The target is a TIGR02301 family protein. Its binding site is a mostly helical surface, where methionines, alanines and a valine sit beside several acidic side chains.

Target sequence: MRYPFLMAGLLLIAAPAQAADDHTRSTYVTIVLQAFAAKVQCPNTDVAYQDLVQRAQQMQLPDGTTEQVRKAIAWMHTGGKMGEKQADDVMAEVAVATQMTDLDQRRLGMSNWCEKQKTSLAGLIRSKGG

The starting design is a 79-residue helical minibinder: MSDDFYDEELEIAKKKGYLSSKNGLAYIRRLLIRFLRKYPGFSKKTVRKMLIIIARRLGAEEAIDELFEVLEEVMEEIQ

The two are predicted to dock like this:
Amino acid sequence: MRYPFLMAGLLLIAAPAQAADDHTRSTYVTIVLQAFAAKVQCPNTDVAYQDLVQRAQQMQLPDGTTEQVRKAIAWMHTGGKMGEKQADDVMAEVAVATQMTDLDQRRLGMSNWCEKQKTSLAGLIRSKGG
Amino acid sequence: MSDDFYDEELEIAKKKGYLSSKNGLAYIRRLLIRFLRKYPGFSKKTVRKMLIIIARRLGAEEAIDELFEVLEEVMEEIQ
Repeated sequence: MRYPFLMAGLLLIAAPAQAADDHTRSTYVTIVLQAFAAKVQCPNTDVAYQDLVQRAQQMQLPDGTTEQVRKAIAWMHTGGKMGEKQADDVMAEVAVATQMTDLDQRRLGMSNWCEKQKTSLAGLIRSKGG
Repeated sequence: MSDDFYDEELEIAKKKGYLSSKNGLAYIRRLLIRFLRKYPGFSKKTVRKMLIIIARRLGAEEAIDELFEVLEEVMEEIQ
């Protein structure tokens, strides 16, 4: 019989889903951070919060992830006056997203950065109603 | 202003091997000093996790131990 024991080797393959989950949440944190930054810093811009929640569900993130990230962002950016400090890994992801957004805004200028968000965050930010 | 240096050095930091070099570590030192002054409530543990994420994005995971040493030095400096 010439069948090798290849089936035993399948258990040694690292699951790519764990690496993808790390990237997935970090990507989502950036999306939420940029949406709220656009609301604060861009004219006539609001956050479509329920669409952010739906995006987290589409990305298979746990229920409550949107609110967790919002609280972390508020805590970091208000010096603890608002929001709620989250677990270290979430806070680290918010910190990275903040640094990358700050660099992007400085590189593009705020006006160009705001225009970029209309495309990159389509369906997640909206014009304030008239 | 003083924050403009981040844009140029970030582009250099994307090059392979940069973060383990003398210049790359100096860039991370300046980034950490500014970050911790602006956001002082972060623990060392959280900042280490931030550095791991940055290293992964830049393809520089081999530099993580050196980045941690820079963090130790920065936190002693700004205490």

Every structure and outcome here is computed, with nothing measured in an assay. Each mutant makes substitutions in the working design, meaning the best binder so far, and is compared with it.

## Mutant 1: position 53

Q: The binder's Ile53, in helix 3, packs against target Ala92, Glu93 and Val96. Does asparagine in its place hold the target more firmly?

A: No, just about as firmly in the prediction, so Ile53 stays. Asparagine only grazes those residues, and binder Arg57 loses its hydrogen bond to target Ser26. Close packing here seems dispensable.

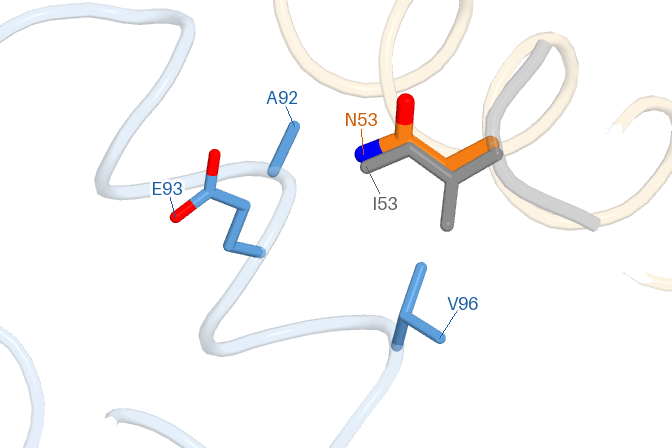
Asparagine (orange) in place of Ile53 (gray), with target Ala92, Glu93 and Val96 (blue). Dashes in these pictures mark polar contacts in a single prediction; the description keeps to bonds found in a majority of the models.

## Mutant 2: position 10

Q: Leu10, in binder helix 1, has no steady contact with the target. True or false: valine in its place makes a weaker binder.

A: False. Predicted binding strengthens, and Val10 joins the working design. Valine makes no lasting contact either, though binder Tyr39 now also rests against target His77. The contacts do not explain how that comes about.

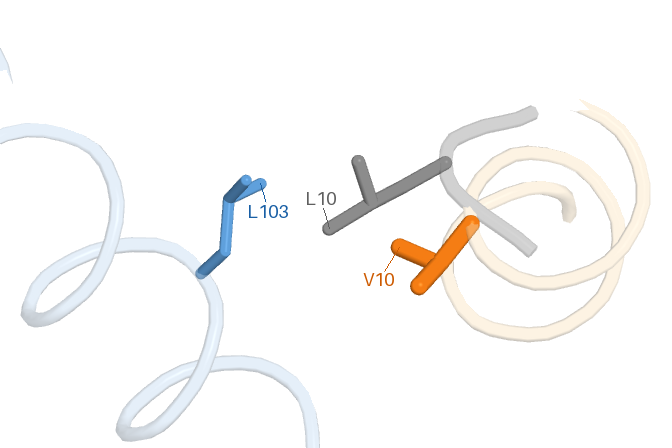
Valine in place of Leu10, with target Leu103.

## Mutant 3: position 31

Q: Leu31, in binder helix 2, brushes target Gln99. Does asparagine in its place improve or worsen binding?

A: It greatly worsens predicted binding. Asparagine hydrogen-bonds to target Arg106, but the binder shifts. Helix 2 gains some packing, while binder Phe42, Thr46 and Ile53 lose interactions with target Trp75, Asp88 and Glu93, respectively. The new bond may come at the expense of the overall fit.

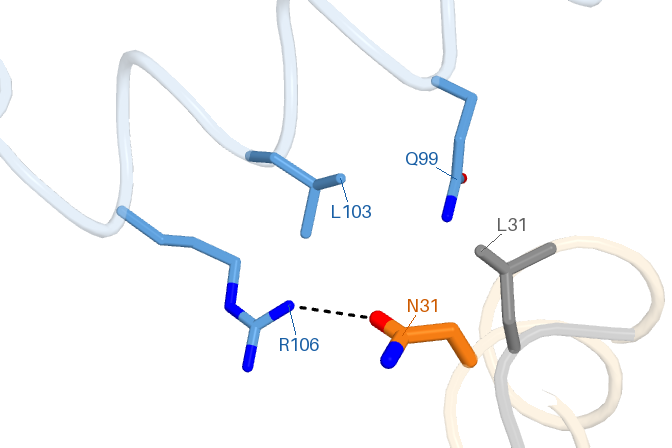
Asparagine in place of Leu31, with target Gln99, Leu103 and Arg106.

## Mutant 4: positions 6, 42 and 50

Q: Binder Tyr6 lies against target Leu103 and Arg107, the loop residue Phe42 against target Trp75, Met76, Met91 and Ala95, and Met50 against target Ala95 and Val96. Would isoleucine in place of Tyr6, serine in place of Phe42 and arginine in place of Met50 change binding?

A: Yes, it is predicted to be far weaker, with no reliable placement of the binder. Stripping a ring from a hydrophobic patch and adding a charge nearby could both hurt, but their effects cannot be separated.

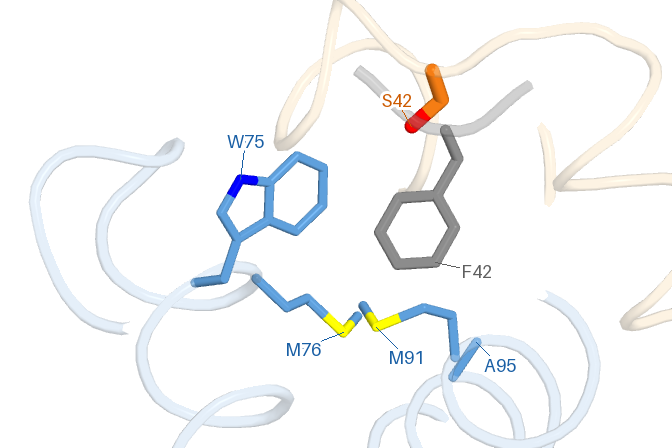
Serine in place of Phe42, overlaid on the earlier pose, with target Trp75, Met76, Met91 and Ala95.

## Mutant 5: position 53

Q: True or false: histidine in place of Ile53, which sits against target Ala92, Glu93 and Val96, would outperform the working design.

A: False, it is predicted to underperform badly. Histidine keeps only the Val96 contact, and the binder moves. Since the smaller asparagine is tolerated, the ring's bulk or shape is a likelier problem than polarity.

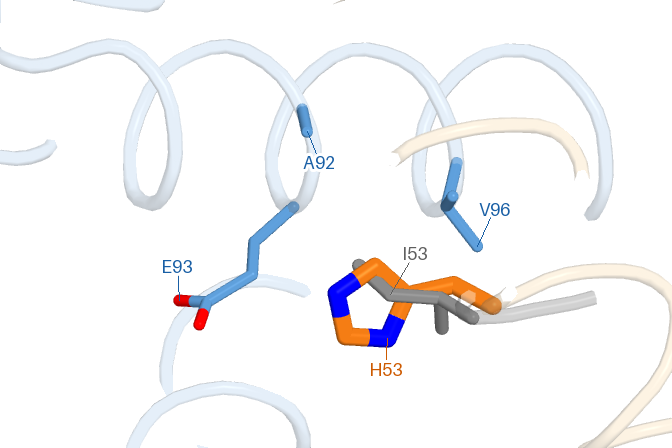
Histidine in place of Ile53, with target Ala92, Glu93 and Val96.

## Mutant 6: positions 6, 31 and 35

Q: Binder Tyr6 meets target Leu103 and Arg107, Leu31 skims target Gln99, and Phe35 covers target Met76 and Ala95. How do methionine, alanine and valine in their respective places look for binding?

A: Poor: modelled binding deteriorates sharply, and the complex becomes uncertain. Losing two aromatic rings and shortening a leucine probably leaves too little surface for packing.

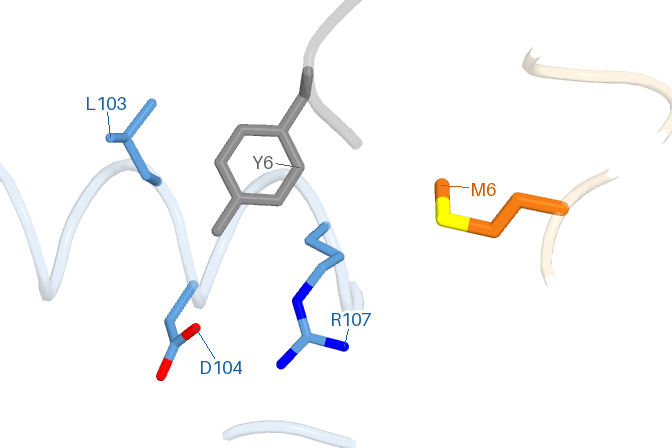
Methionine in place of Tyr6, overlaid on the earlier pose, with target Leu103, Asp104 and Arg107.

## Mutant 7: positions 34, 49 and 57

Q: Binder Arg34 sits near the like-charged target Arg106, Lys49 leans on target Asp88, and Arg57 now just grazes target Val96 and Met100. Is the target held more firmly with isoleucine in place of Arg34, methionine in place of Lys49 and lysine in place of Arg57?

A: No, much less firmly in the prediction, which finds no dependable arrangement. Any relief from repulsion is apparently outweighed, perhaps by the loss of a positive charge beside the target's acidic residues.

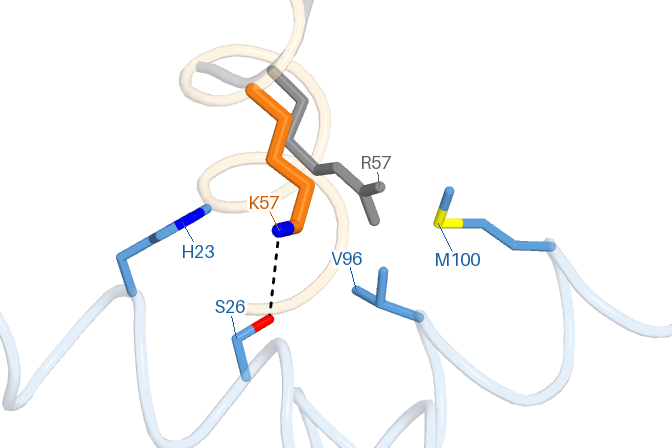
Lysine in place of Arg57, with target His23, Ser26, Val96 and Met100.

## Mutant 8: positions 6, 31 and 39

Q: Binder Tyr6 touches target Leu103 and Arg107, Leu31 brushes target Gln99, and the loop residue Tyr39 nestles against target Met76, His77 and Thr98. True or false: phenylalanine, arginine and glutamate in their respective places make a weaker binder.

A: True, it is predicted to be far weaker, and its position is unresolved. Phenylalanine preserves a ring, so the two new charges are the more natural suspects, though neither is tested alone.

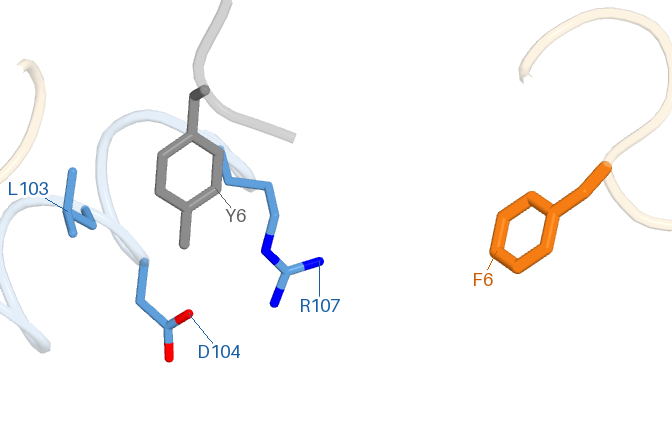
Phenylalanine in place of Tyr6, overlaid on the earlier pose, with target Leu103, Asp104 and Arg107.

## Mutant 9: positions 1, 34 and 39

Q: Binder Met1 and Arg34 lie near target Arg106, while Tyr39 contacts target Met76, His77 and Thr98. Does binding improve or worsen with glutamine in place of Met1, tyrosine in place of Arg34 and alanine in place of Tyr39?

A: Computed binding worsens greatly, leaving no trustworthy contacts to inspect. Alanine cannot fill the space of the Tyr39 ring, a plausible cause, although the other substitutions may contribute.

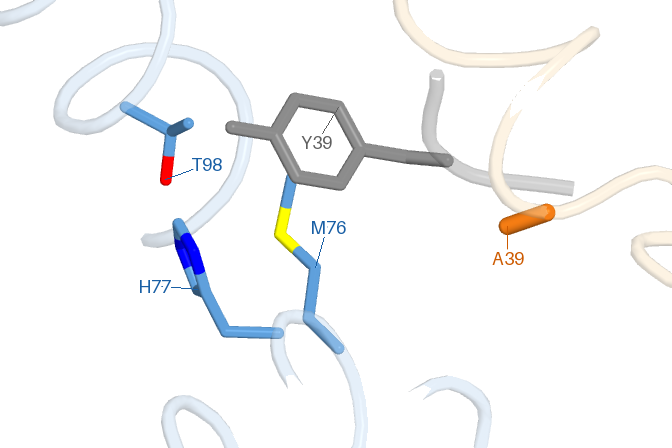
Alanine in place of Tyr39, overlaid on the earlier pose, with target Met76, His77 and Thr98.

## Mutant 10: positions 5, 12 and 31

Q: Binder Phe5 and Ile12 have no stable contact with the target, and Leu31 only skims target Gln99. Would isoleucine in place of Phe5, leucine in place of Ile12 and phenylalanine in place of Leu31 make any difference?

A: Yes, binding is predicted to be stronger, and all three enter the working design. Phe31 packs against target Gln99, while Ile5 and Leu12 stay off the interface. The broad ring probably reaches a surface that leucine scarcely can, but the gain belongs to the set.

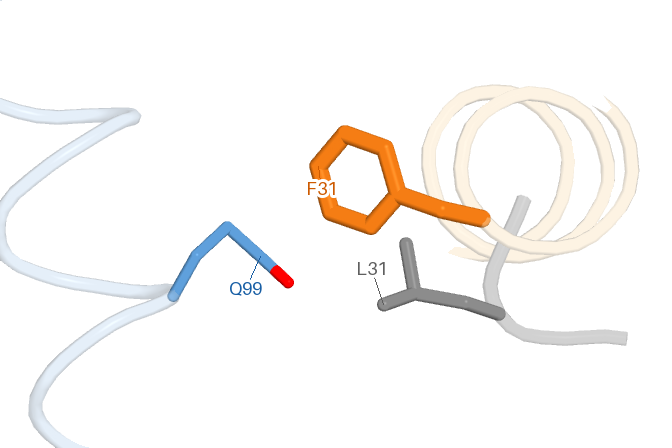
Phenylalanine in place of Leu31, with target Gln99.

## Mutant 11: positions 42, 50 and 54

Q: Binder Phe42 fits against target Trp75, Met76, Met91 and Ala95, Met50 covers target Ala95 and Val96, and Ile54 grazes that same valine. True or false: tyrosine, valine and leucine in their respective places would outperform the working design.

A: False. The mutant falls far behind in predicted binding and finds no convincing fit. These substitutions look mild, but tyrosine's hydroxyl may crowd a snug site, and valine lacks methionine's reach.

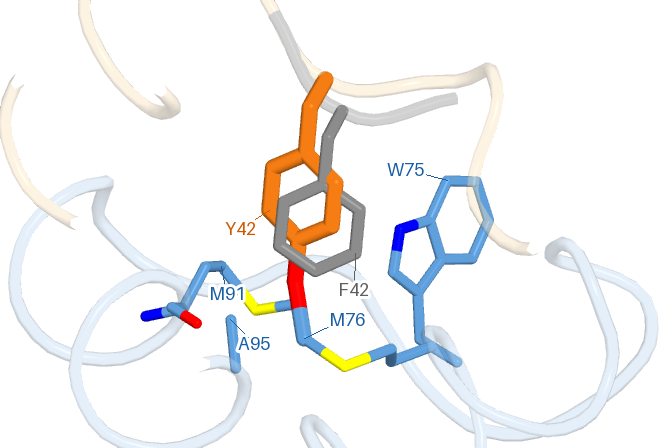
Tyrosine in place of Phe42, with target Trp75, Met76, Met91 and Ala95.

## Mutant 12: positions 39, 56 and 57

Q: Binder Tyr39 rests on target Met76, His77 and Thr98, Arg56 has no steady partner, and Arg57 again hydrogen-bonds to target Ser26. How do arginine in place of Tyr39, lysine in place of Arg56 and glutamate in place of Arg57 look?

A: Poor, with a steep drop in expected binding and no well-defined complex. Arginine may be a poor stand-in for the ring's packing, and the charge reversal at position 57 could add to the cost.

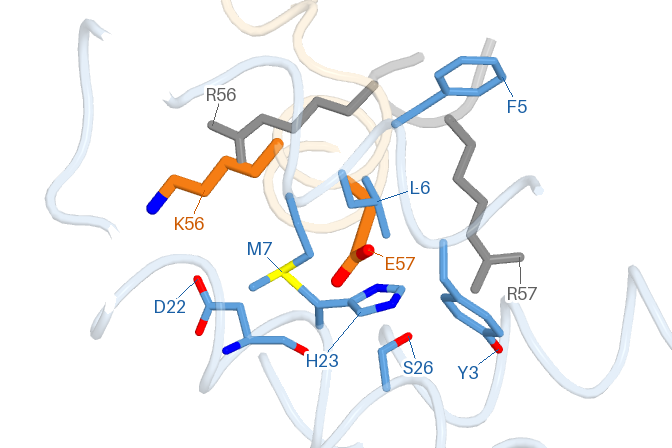
Glutamate in place of Arg57 and lysine in place of Arg56, overlaid on the earlier pose, with target residues including Asp22, His23 and Ser26.

## Mutant 13: positions 42, 46 and 53

Q: Binder Phe42 occupies the patch around target Met76 and Met91. Thr46 hydrogen-bonds to target Asp88 and touches Met91 and Ala92, while Ile53 meets target Ala92, Glu93 and Val96. Do isoleucine in place of Phe42, lysine in place of Thr46 and alanine in place of Ile53 give a firmer hold?

A: No, the predicted hold is far weaker, and the binder cannot be placed with confidence. Lysine might seem a good partner for Asp88, but may be too long for threonine's spot. The other substitutions also remove packing surface.

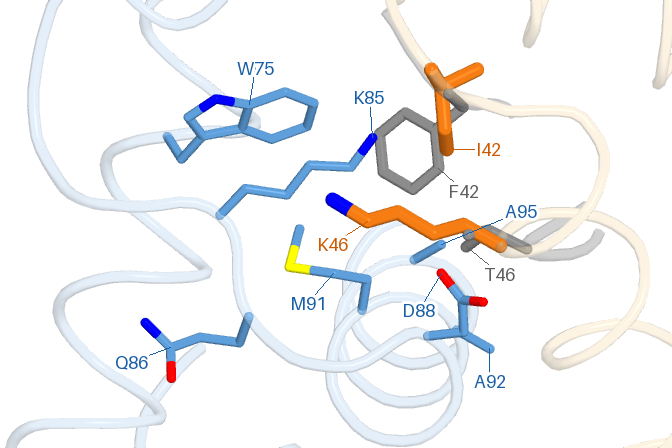
Isoleucine in place of Phe42 and lysine in place of Thr46, overlaid on the earlier pose, with target residues including Trp75, Asp88, Met91 and Ala92.

## Mutant 14: positions 5, 10 and 72

Q: Binder Ile5 and Val10 in helix 1, and Glu72 in helix 4, make no consistent target contact. True or false: phenylalanine, leucine and aspartate in their respective places weaken binding.

A: False; predicted binding barely shifts, and the working design stays. None of the new residues engages the target. Two restore the starting side chains, suggesting that Ile5 and Val10 are not essential in this background, despite valine's earlier benefit.

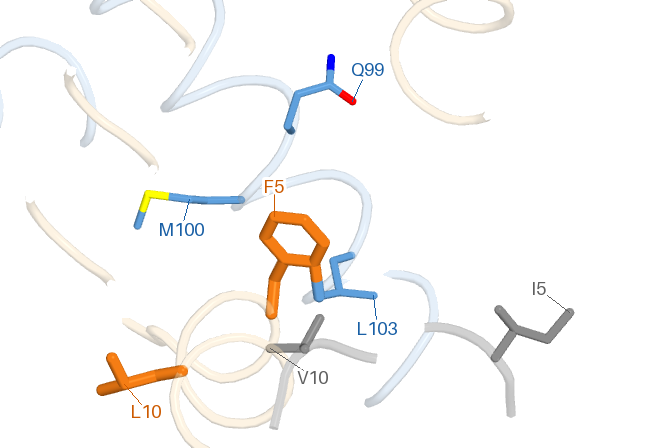
Phenylalanine in place of Ile5 and leucine in place of Val10, with the old binder overlaid on the new pose and target Gln99, Met100 and Leu103.

## Mutant 15: positions 31, 45 and 57

Q: Binder Phe31 presses on target Gln99, Lys45 forms a salt bridge with target Asp88, and Arg57 hydrogen-bonds to target Ser26. Do histidine, arginine and tyrosine in their respective places improve or worsen binding?

A: They worsen it in the prediction, and the binder shifts. Arg45 keeps the salt bridge, but His31 hardly reaches Gln99 and Tyr57 has no steady contact. That points toward positions 31 and 57, without distinguishing them.

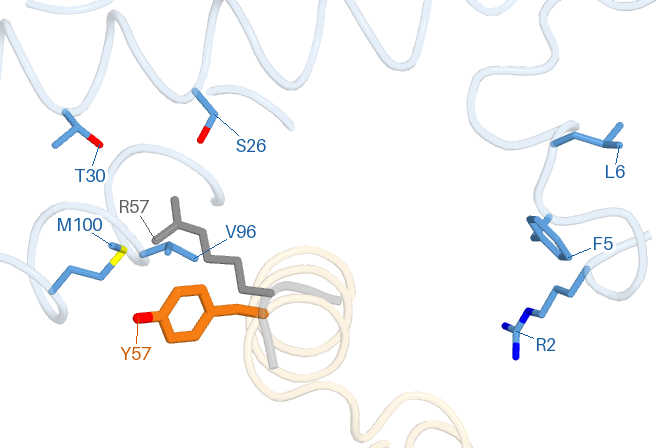
Tyrosine in place of Arg57, with target residues including Ser26, Thr30, Val96 and Met100.

## Mutant 16: positions 7, 31 and 42

Q: Binder Asp7 has no regular target contact, Phe31 lies on target Gln99, and Phe42 on target Trp75, Met76, Met91 and Ala95. Would serine, tyrosine and aspartate in their respective places alter binding?

A: Yes, it is computed to be much weaker, with no credible bound arrangement. Asp42 is the likeliest culprit, since burying a charge against hydrophobic side chains is costly.

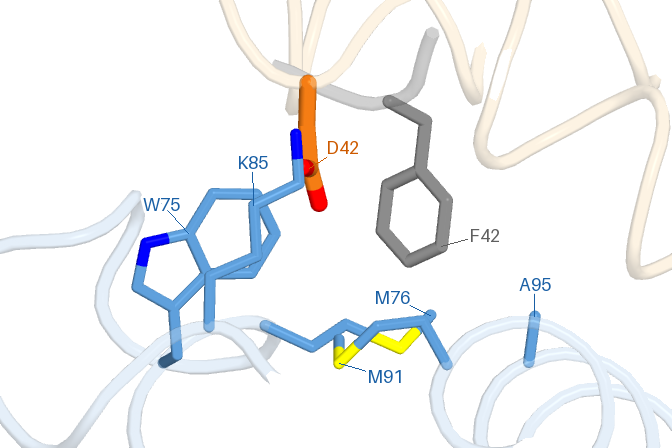
Aspartate in place of Phe42, overlaid on the earlier pose, with target Trp75, Met76, Lys85, Met91 and Ala95.

## Mutant 17: positions 10, 31 and 38

Q: Binder Val10 is off the interface, Phe31 packs against target Gln99, and Lys38 lightly touches target Asp102. True or false: glutamate, valine and asparagine in their respective places would outperform the working design.

A: False, the mutant is predicted to underperform. Val31 only brushes Gln99, Glu10 and Asn38 make no steady contact, and binder Lys45 loses its packing against target Asp88. The smaller side chain at position 31 may explain part of the decline.

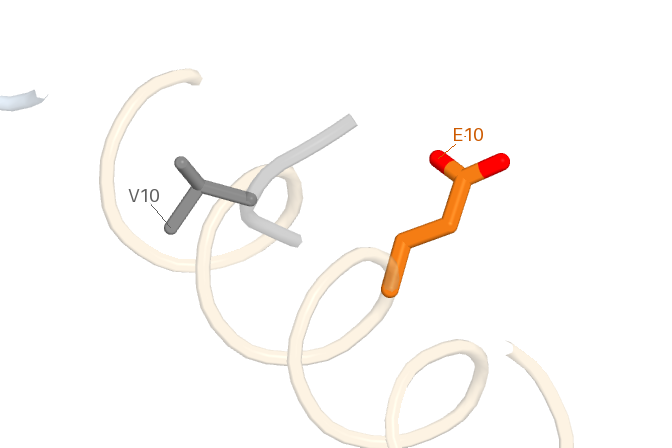
Glutamate in place of Val10, with the old binder overlaid on the new pose.

## What this target wants

The best design is mutant 10, which carries isoleucine in place of Phe5, valine in place of Leu10, leucine in place of Ile12 and phenylalanine in place of Leu31. It is predicted to bind far better than the starting design, through a confidently modelled interface.

Final sequence: MSDDIYDEEVELAKKKGYLSSKNGLAYIRRFLIRFLRKYPGFSKKTVRKMLIIIARRLGAEEAIDELFEVLEEVMEEIQ

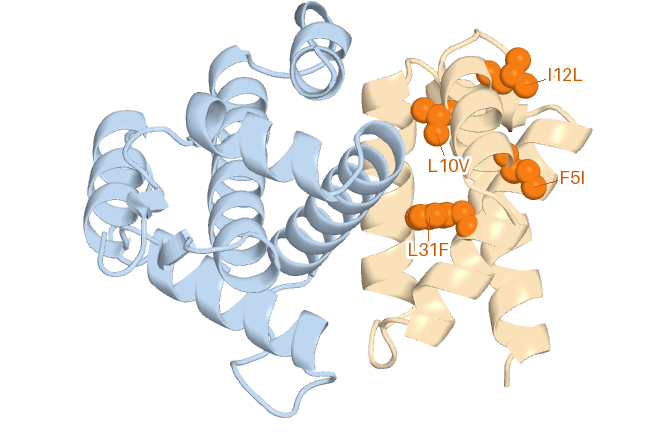
The final complex, with the target pale blue, the binder pale orange and side chains that differ from the start as orange spheres.

The predictions favor an aromatic face on binder helix 2 and the following loop. Phe31 meets target Gln99, Phe35 spans target Met76, Ala95 and Gln99, Tyr39 covers target Met76, His77 and Thr98, and Phe42 sits among target Trp75, Met76, Met91 and Ala95. From helix 1, Tyr6 adds packing against target Arg107.

Along binder helix 3, they favor a positive charge at position 45 and a small hydrogen-bonding residue at 46, facing target Asp88 alongside Lys49. Hydrophobic Met50 and Ile53 cover the surface around target Val96, and Arg57 reaches target Ser26.

The clearest things to avoid are asparagine at binder position 31 and histidine at 53, each tested alone. The evidence elsewhere at the interface comes from combined substitutions, but the predictions consistently favor keeping the rings at 35, 39 and 42, and avoiding small or charged replacements for Tyr39 and Phe42.